# Reading a minibinder interface, substitution by substitution

Our starting design is a helical minibinder of 71 residues, modelled against a mostly helical surface of a STAS/SEC14 domain-containing protein from Cytophagales.

Target sequence: MNLQAQTLLREAEQLDNRTLDDFIDQVVSLRVRRSYPQQEEALLLKRINKGLPTVQVQRLRALKQKLRQDGLTPAEHDELVRLIEKTENLTVRRLKYLTTLARLRHTTVRDLMQQLGLGTSHERLRANENKQ

Starting binder: PLTMEQIDPKFQDLIKEKLRKYVIADRAGDEEDSINYTDVLQLIFDILGISEDEFWDFFDDYVKNHGDELL

Here is the predicted structure of the unmutated complex.
């Protein structure tokens, strides 16, 4: 490992785990872009389409149904809030990947979401801005 | 039109939290966070059985008339 690579590794050792995970994702994307630029878009699309695990989707649906029929216990309410927050975190990561893919395709996130059939809230926010 | 007082009380504080984060993002020009918080609000309202049209009417009205109160 050359001196420049050793310096980068020492700097990376100081990162917290969340920042390190983000850095690793970006380094992997860089490496793929160098050798397999068509595969970089496929990786981004796979990451964009990654949802909650099926078990968690099923649990969210079950909690939604129970809420509408019988109400939730305090523990079930807390579980529902945690699943909502996991969904929020997934949306944040998805938007980062959409931003990167939009740059690769020389377009905007807005146009890319429209091409992929995503983000009705994005279209609504743009419409409200035009009204004002 | 739907009002905050008509929404399930167990979810009102969560909804206000996400609306506050939206208002902060919107005023800062943070389009990404604005989208994220409206997406999570749509999820919450879907869970509560409130239609998309009712959500947007509530959202637009509440942000306009009560946005400063959230801060």
């Amino acid at each position: 490992m050359n001196l420049q690579a050793q310096t980068l590794l020492r700097e990376a050792e100081q990162l917290d785990n969340r920042t390190l995970d983000d850095f690793i994702d970006q380094v992997v994307s860089l490496r793929v872009r160098r050798s397999y630029p068509q595969q970089e878009e496929a990786l981004l699309l796979k990451r964009i389409n990654k949802g909650l695990p099926t078990v968690q989707v099923q649990r969210l649906r079950a909690l939604k149904q129970k809420l509408r029929q019988d109400g939730l216990t305090p523990a079930e309410h807390d579980e529902l809030v945690r699943l909502i927050e996991k969904t929020e975190n997934l949306t944040v990561r998805r938007l980062k990947y959409l931003t990167t893919l939009a740059r690769l395709r020389h377009t905007t996130v807005r146009d890319l979401m429209q091409q992929l059939g995503l983000g009705t809230s994005h279209e609504r926010l743009r419409a409200n801005e035009n009204k004002q | 039109p739907l009002t905050m007082e008509q929404i399930d009380p167990k979810f009102q504080d969560l909804i206000k939290e996400k609306l506050r984060k939206y208002v902060i993002a919107d005023r800062a020009g943070d389009e990404e966070d604005s989208i994220n918080y409206t997406d999570v609000l749509q999820l919450i309202f879907d869970i509560l059985g409130i239609s998309e049209d009712e959500f947007w009417d509530f959202f637009d009205d509440y942000v306009k008339n009560h946005g400063d109160e959230l801060l």

The binder's second helix supplies most of the interface, running from E32 beside target T99 to I47 against target K64, L80 and I84. Its first helix rests F11 on target L67, H77 and L80, while its third reaches target R124. Every structure and outcome here is computed, with nothing measured at the bench.

Each variant is built on and compared with the best design so far, which we call the template. A substitution carries forward only when its variant becomes the template.

## I47->A

Binder I47, in the second helix, lies against target K64, L80 and I84. Would you expect I47->A to help the binder engage?

No, it is predicted to hinder engagement severely, and the binder finds no reliable placement. Alanine's methyl group is probably too small to cover this largely hydrophobic patch.

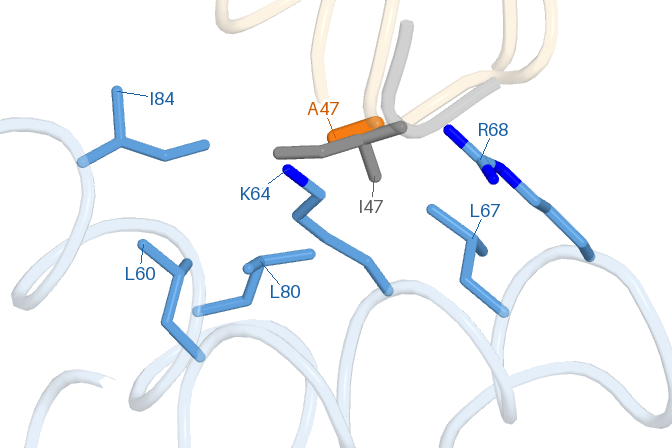
Close-up of I47->A, with the old side chain gray, the new one orange, and target residues including K64, L80 and I84 blue. Dashes in these pictures mark polar contacts in a single prediction; some don't hold up in repeat predictions, and the text doesn't count them.

## L48->Q

Next door, binder L48 only grazes target L67. If a colleague asks how L48->Q compares with the template, what is your opinion?

It is predicted to bind more strongly, and becomes the template. Q48 merely brushes target L67 and R68, but hydrogen bonds appear between binder Q42 and target S121, and between the binder's I47 backbone and target R68. The benefit may be indirect, with a polar edge residue letting the helix settle better.

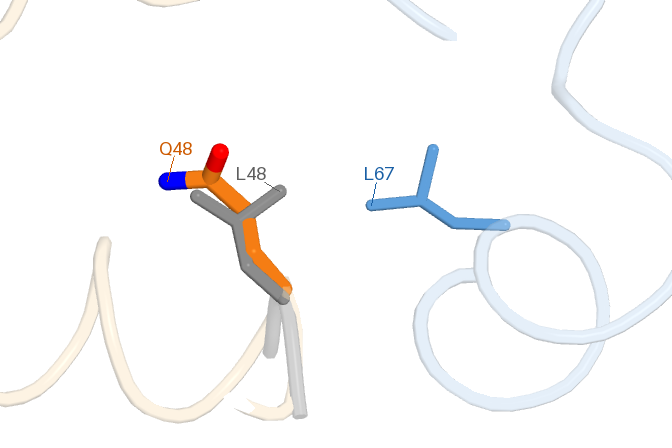
L48->Q beside target L67.

## L43->R

Binder L43, also in the second helix, rests on target I84 and T87. Is L43->R likely to gain or lose affinity?

The prediction is a loss. R43 touches and hydrogen-bonds to target T87 but gives up I84. Binder L14 meets target V81, while binder E17 approaches the like-charged target E85. The hydrogen bond probably cannot repay the cost of placing a charge beside a hydrophobic patch.

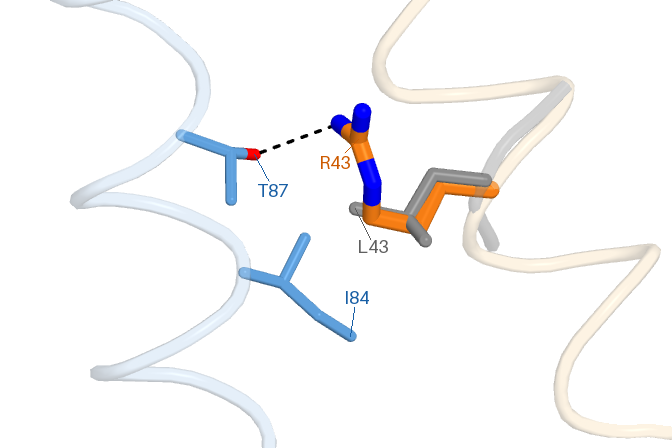
L43->R with target I84 and T87.

## Q42->A

Binder Q42 hydrogen-bonds to target S121. If you try Q42->A, what do you anticipate?

Predicted binding is essentially unchanged. A42 loses the bond and hardly reaches the serine, suggesting that this bond is worth little, perhaps because water serves both partners equally well.

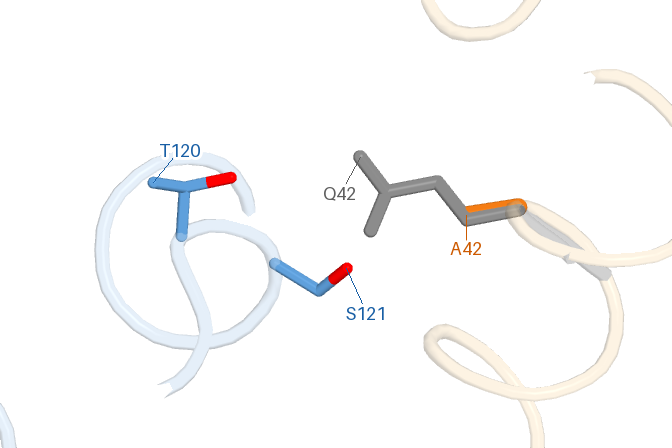
Q42->A near target T120 and S121.

## K10->L

In the first helix, binder K10 makes a backbone hydrogen bond to target H77. Does the binder attach better after K10->L?

No, it is expected to attach less well. L10 keeps the bond and leans on that histidine, but binder Y22 loses target L125 and binder Q42 loses target S121. The position may prefer a charged side chain to extra hydrophobic contact.

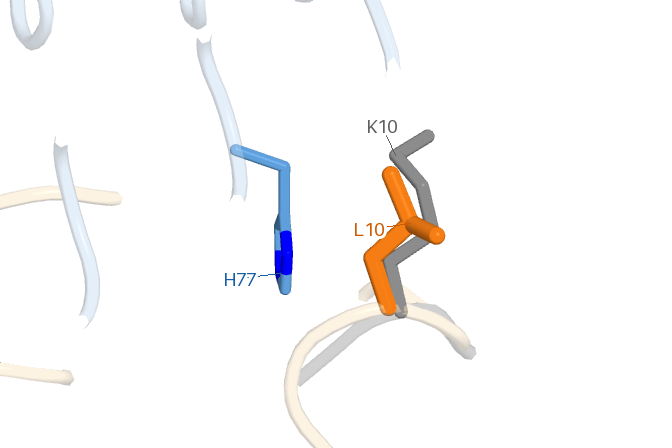
K10->L beside target H77.

## F11->P and I35->L

Binder F11 sits against target L67, H77 and L80, and binder I35, in the second helix, against target L95 and H122. Should F11->P with I35->L help engagement?

No, modelled engagement falls sharply, with no dependable bound arrangement. Proline removes an aromatic ring and can disrupt a helix, making it a natural suspect, but the paired substitutions prevent us from assigning blame.

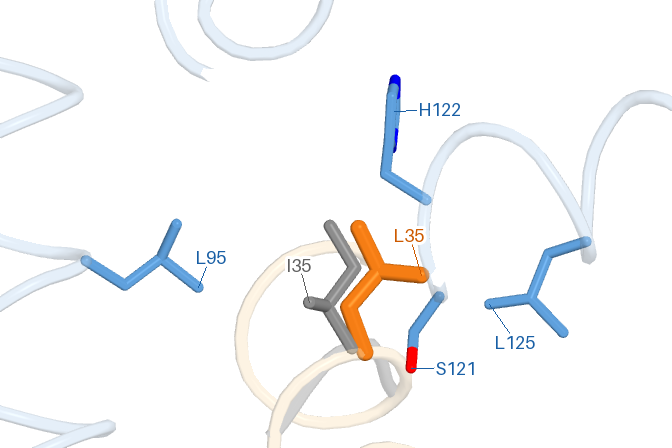
I35->L, with the variant laid onto the template's pose, near target L95, S121, H122 and L125.

## K10->R

Return to binder K10 and its backbone bond to target H77. What would you tell a colleague to expect from K10->R?

Computed binding is comparable. R10 lies against target H77 and hydrogen-bonds to the backbone of target L72, while binder E32 gains packing with target T99. One long, positive side chain apparently stands in for another.

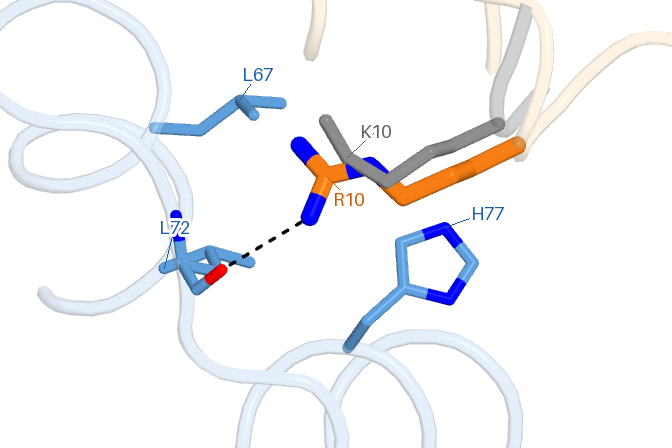
K10->R with target L67, L72 and H77.

## D53->N

Binder D53, in the third helix, has no lasting contact with the target. Does D53->N gain or lose affinity?

Likely neither, as predicted affinity holds. N53 has no steady partner either, so the charge here seems to matter little.

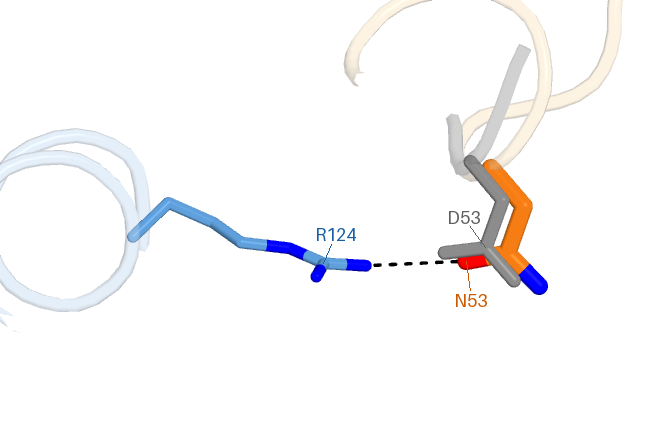
D53->N shown with target R124.

## E32->N

Early in the second helix, binder E32 hydrogen-bonds to target T99. What outcome do you anticipate from E32->N?

An improvement is predicted, and this variant becomes the template. N32 keeps the bond, and binder N36 gains contact with target L95. A shorter, neutral side chain may sit more comfortably near that leucine while still satisfying the threonine.

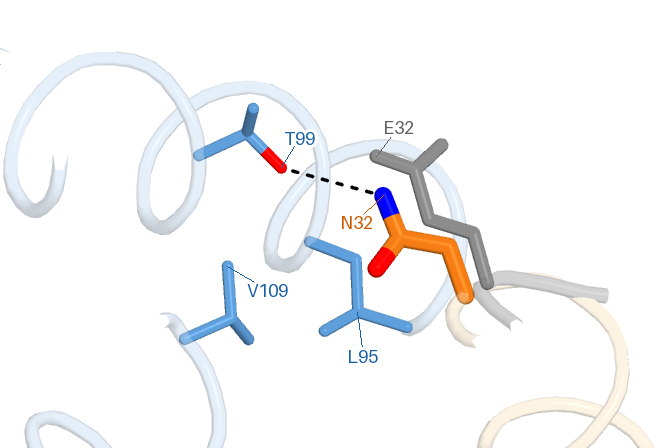
E32->N among target L95, T99 and V109.

## N36->H

One turn along, binder N36 now touches target V92 and L95. Would you expect N36->H to help?

No, it is predicted to hinder binding greatly. H36 contacts target E88, T91 and V92 and hydrogen-bonds to T91. However, both it and binder I35 lose target L95, and binder T38 loses its bond to target S121. The ring may be too bulky to let its neighbors stay seated.

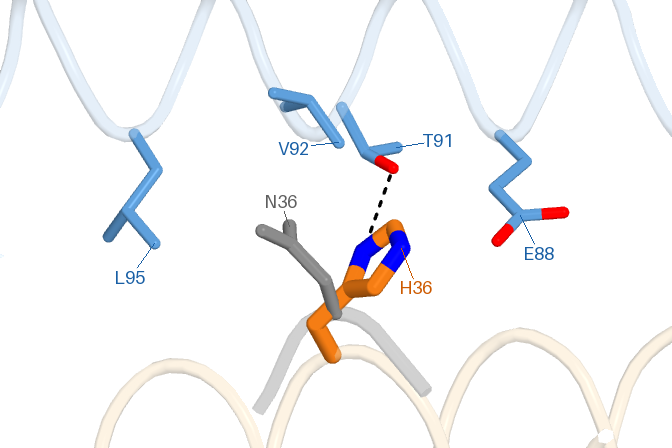
N36->H with target E88, T91, V92 and L95.

## N36->F

The template still has N36 against target V92 and L95. Can you say whether N36->F makes it attach better?

It attaches far less well in the prediction, and its placement is uncertain. Taken with histidine, this suggests too little room for a ring, whether polar or hydrophobic.

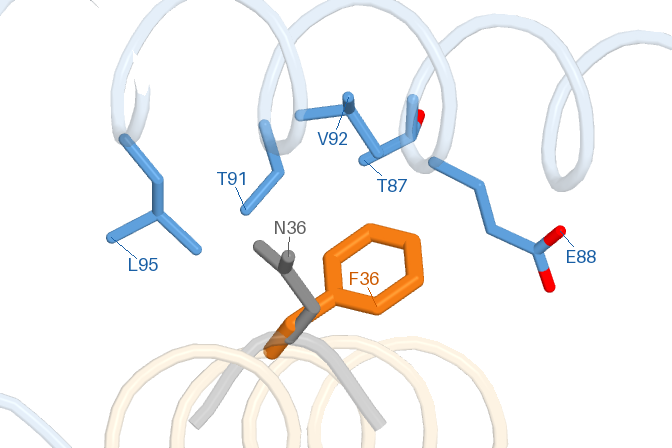
N36->F shown with target T87, E88, T91, V92 and L95.

## D39->P

Midway along the second helix, binder D39 hydrogen-bonds to target S121. A colleague wonders how D39->P affects binding. What do you think?

Predicted binding is comparable, despite proline's tendency to strain helices. P39 just skims target T91. Binder K10 loses packing with target H77, and binder N32 and I35 lose target T99 and H122, respectively. New contacts may compensate: binder L14 meets target I84, while binder K18 presses against target E88 and binder K21 forms a salt bridge with it.

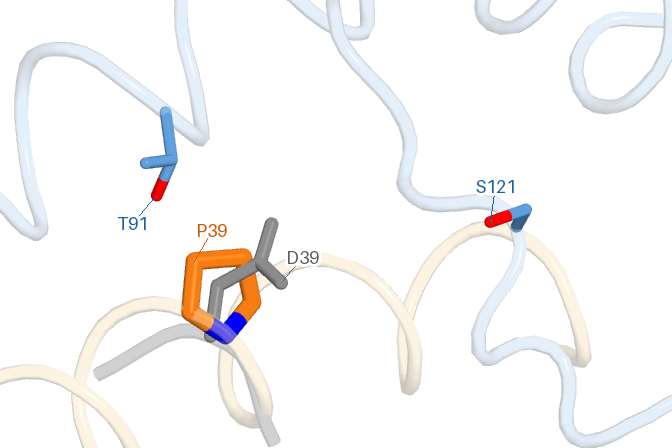
D39->P with target T91 and S121.

## K10->M

Binder K10 now both touches target H77 and bonds to it through the backbone. Is K10->M likely to gain or lose affinity?

It is expected to lose affinity. M10 keeps both interactions, so the contacts do not explain the decline. Since leucine also falls short while arginine holds, positive charge may be what counts.

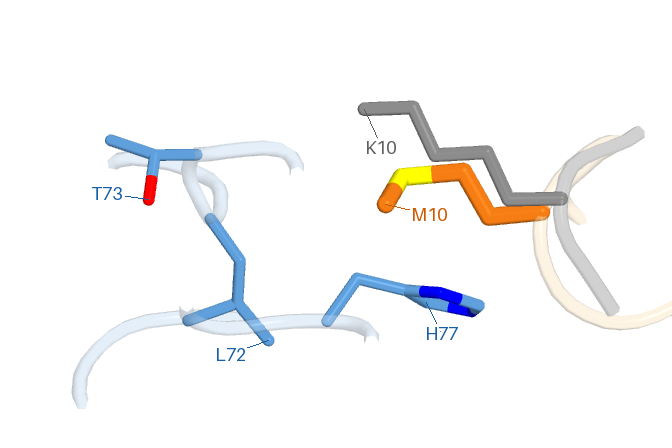
K10->M near target L72, T73 and H77.

## I44->L

Binder I44, in the second helix, meets target I84. What do you anticipate from I44->L?

Computed binding declines. L44 still meets the same residue, so the contacts offer no explanation. Perhaps isoleucine's branching fits this surface more closely.

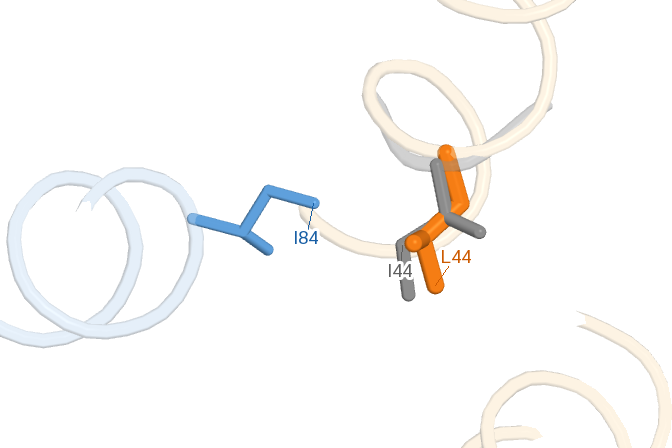
I44->L beside target I84.

## F11->H

Consider binder F11 again, nestled among target L67, H77 and L80. Should F11->H help engagement?

No, predicted engagement is far poorer. The binder adopts a different pose, and H11 has no stable target contact. A smaller, more polar ring is probably a poor match for the two leucines.

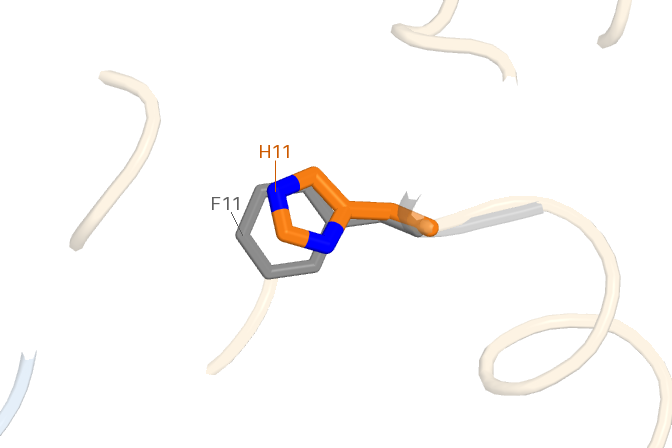
F11->H, with the template laid onto the variant's pose.

## N36->A and D39->M

Binder N36 touches target V92 and L95, while binder D39 bonds to target S121. Does the binder attach better with N36->A and D39->M together?

Yes, it is predicted to attach better, and both substitutions enter the template. A36 sits on target T91 and V92, and M39 reaches target T91, M113 and H122. Binder K18 and K21 gain contacts with target E88, though binder E17 nears target E85. Binder I35 leaves target H122, and binder T38 and Q42 lose their bonds to target S121. New nonpolar packing may outweigh these losses, but this variant alone cannot credit either substitution.

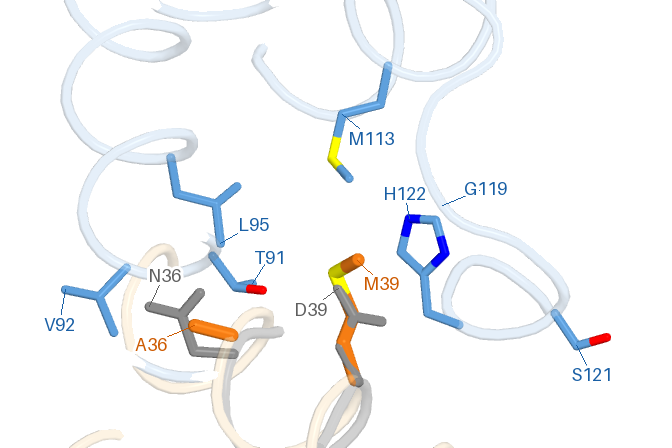
N36->A and D39->M with target residues including T91, V92, M113 and H122.

## V40->H and I47->L

Binder V40 rests on target E88. Binder I47 covers target K64, L80 and I84, with a backbone bond to target R68. How would you advise a colleague considering V40->H with I47->L?

Expect weaker binding. H40 touches target E88 and T91 and bonds to the E88 backbone, while L47 adds target L60 but loses the R68 bond. Binder I35 and L43 gain packing as binder L14 and K18 lose it. The helices may be shifting unfavorably, and either substitution could be responsible.

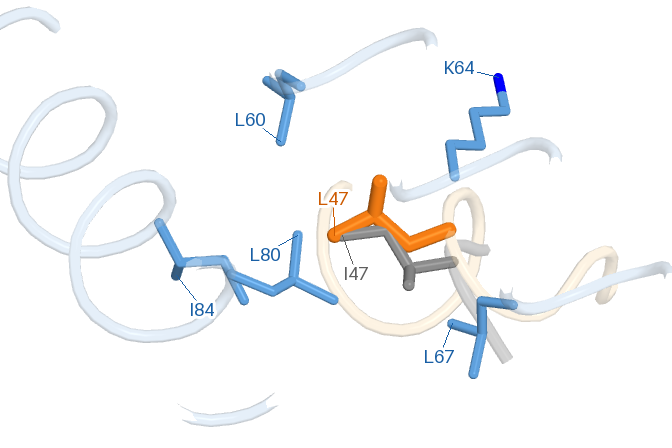
I47->L among target L60, K64, L67, L80 and I84.

## A36->N

Binder A36 lies on target T91 and V92. With M39 retained, does A36->N gain or lose affinity?

Likely neither, since computed affinity holds. N36 touches target T91 and hydrogen-bonds to target E88, and some packing moves from the binder's first helix to its second. Because either residue serves at position 36, D39->M probably accounts for the earlier paired gain.

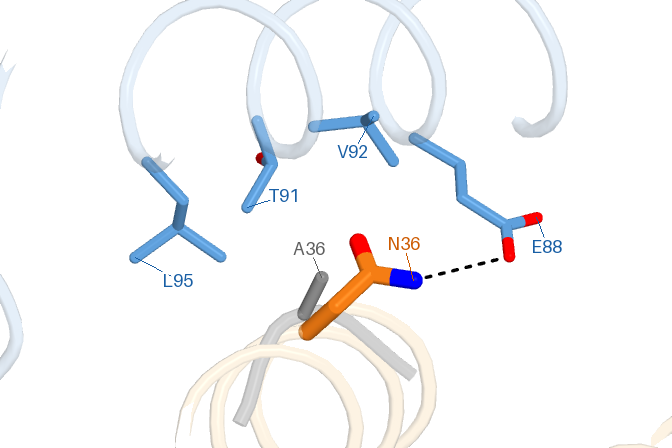
A36->N with target E88, T91, V92 and L95.

## E52->Q

In the third helix, binder E52 lies against target R124. Does the binder attach better after E52->Q?

No, it is modelled to attach about as before. Q52 has no persistent target contact, and binder I47 loses its packing with target K64. The contact with the arginine appears dispensable.

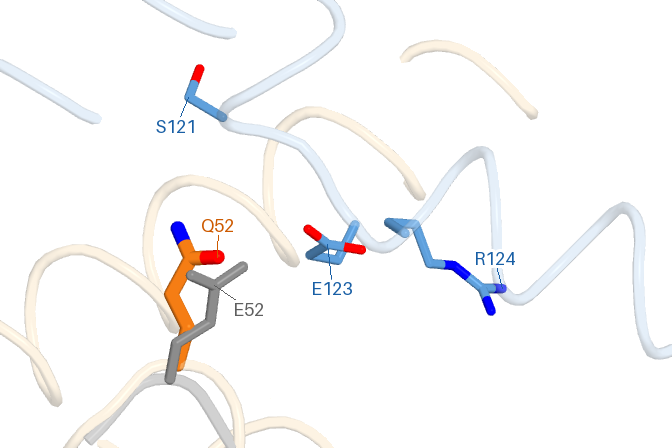
E52->Q shown with target S121, E123 and R124.

## What this target wants

The best design carries L48->Q, E32->N, N36->A and D39->M. It is predicted to bind far better than the starting design, with a confidently modelled interface.

Final binder: PLTMEQIDPKFQDLIKEKLRKYVIADRAGDENDSIAYTMVLQLIFDIQGISEDEFWDFFDDYVKNHGDELL

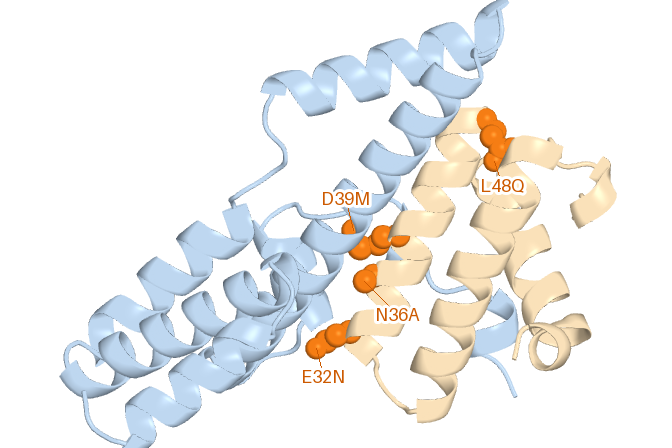
The whole final complex, with the target pale blue, the binder pale orange, and side chains that differ from the start as orange spheres.

The predictions favor hydrophobic anchors on the target's L67, L80 and I84 patch: phenylalanine at binder position 11 and isoleucine at 47, supported by leucine at 43 and isoleucine at 44. They also favor methionine at binder position 39, reaching target T91, M113 and H122, with a small residue such as alanine or asparagine at binder position 36.

Around this core, the predictions prefer lysine or arginine at binder position 10 and neutral amides at 32 and 48. Binder positions 42, 52 and 53 tolerate the substitutions tried. The predictions argue against shrinking binder residue 47, or placing a polar ring at 11, arginine at 43, a bulky ring at 36 or an uncharged hydrophobic side chain at 10. On this surface, a well-fitting side chain appears to count for more than an extra hydrogen bond.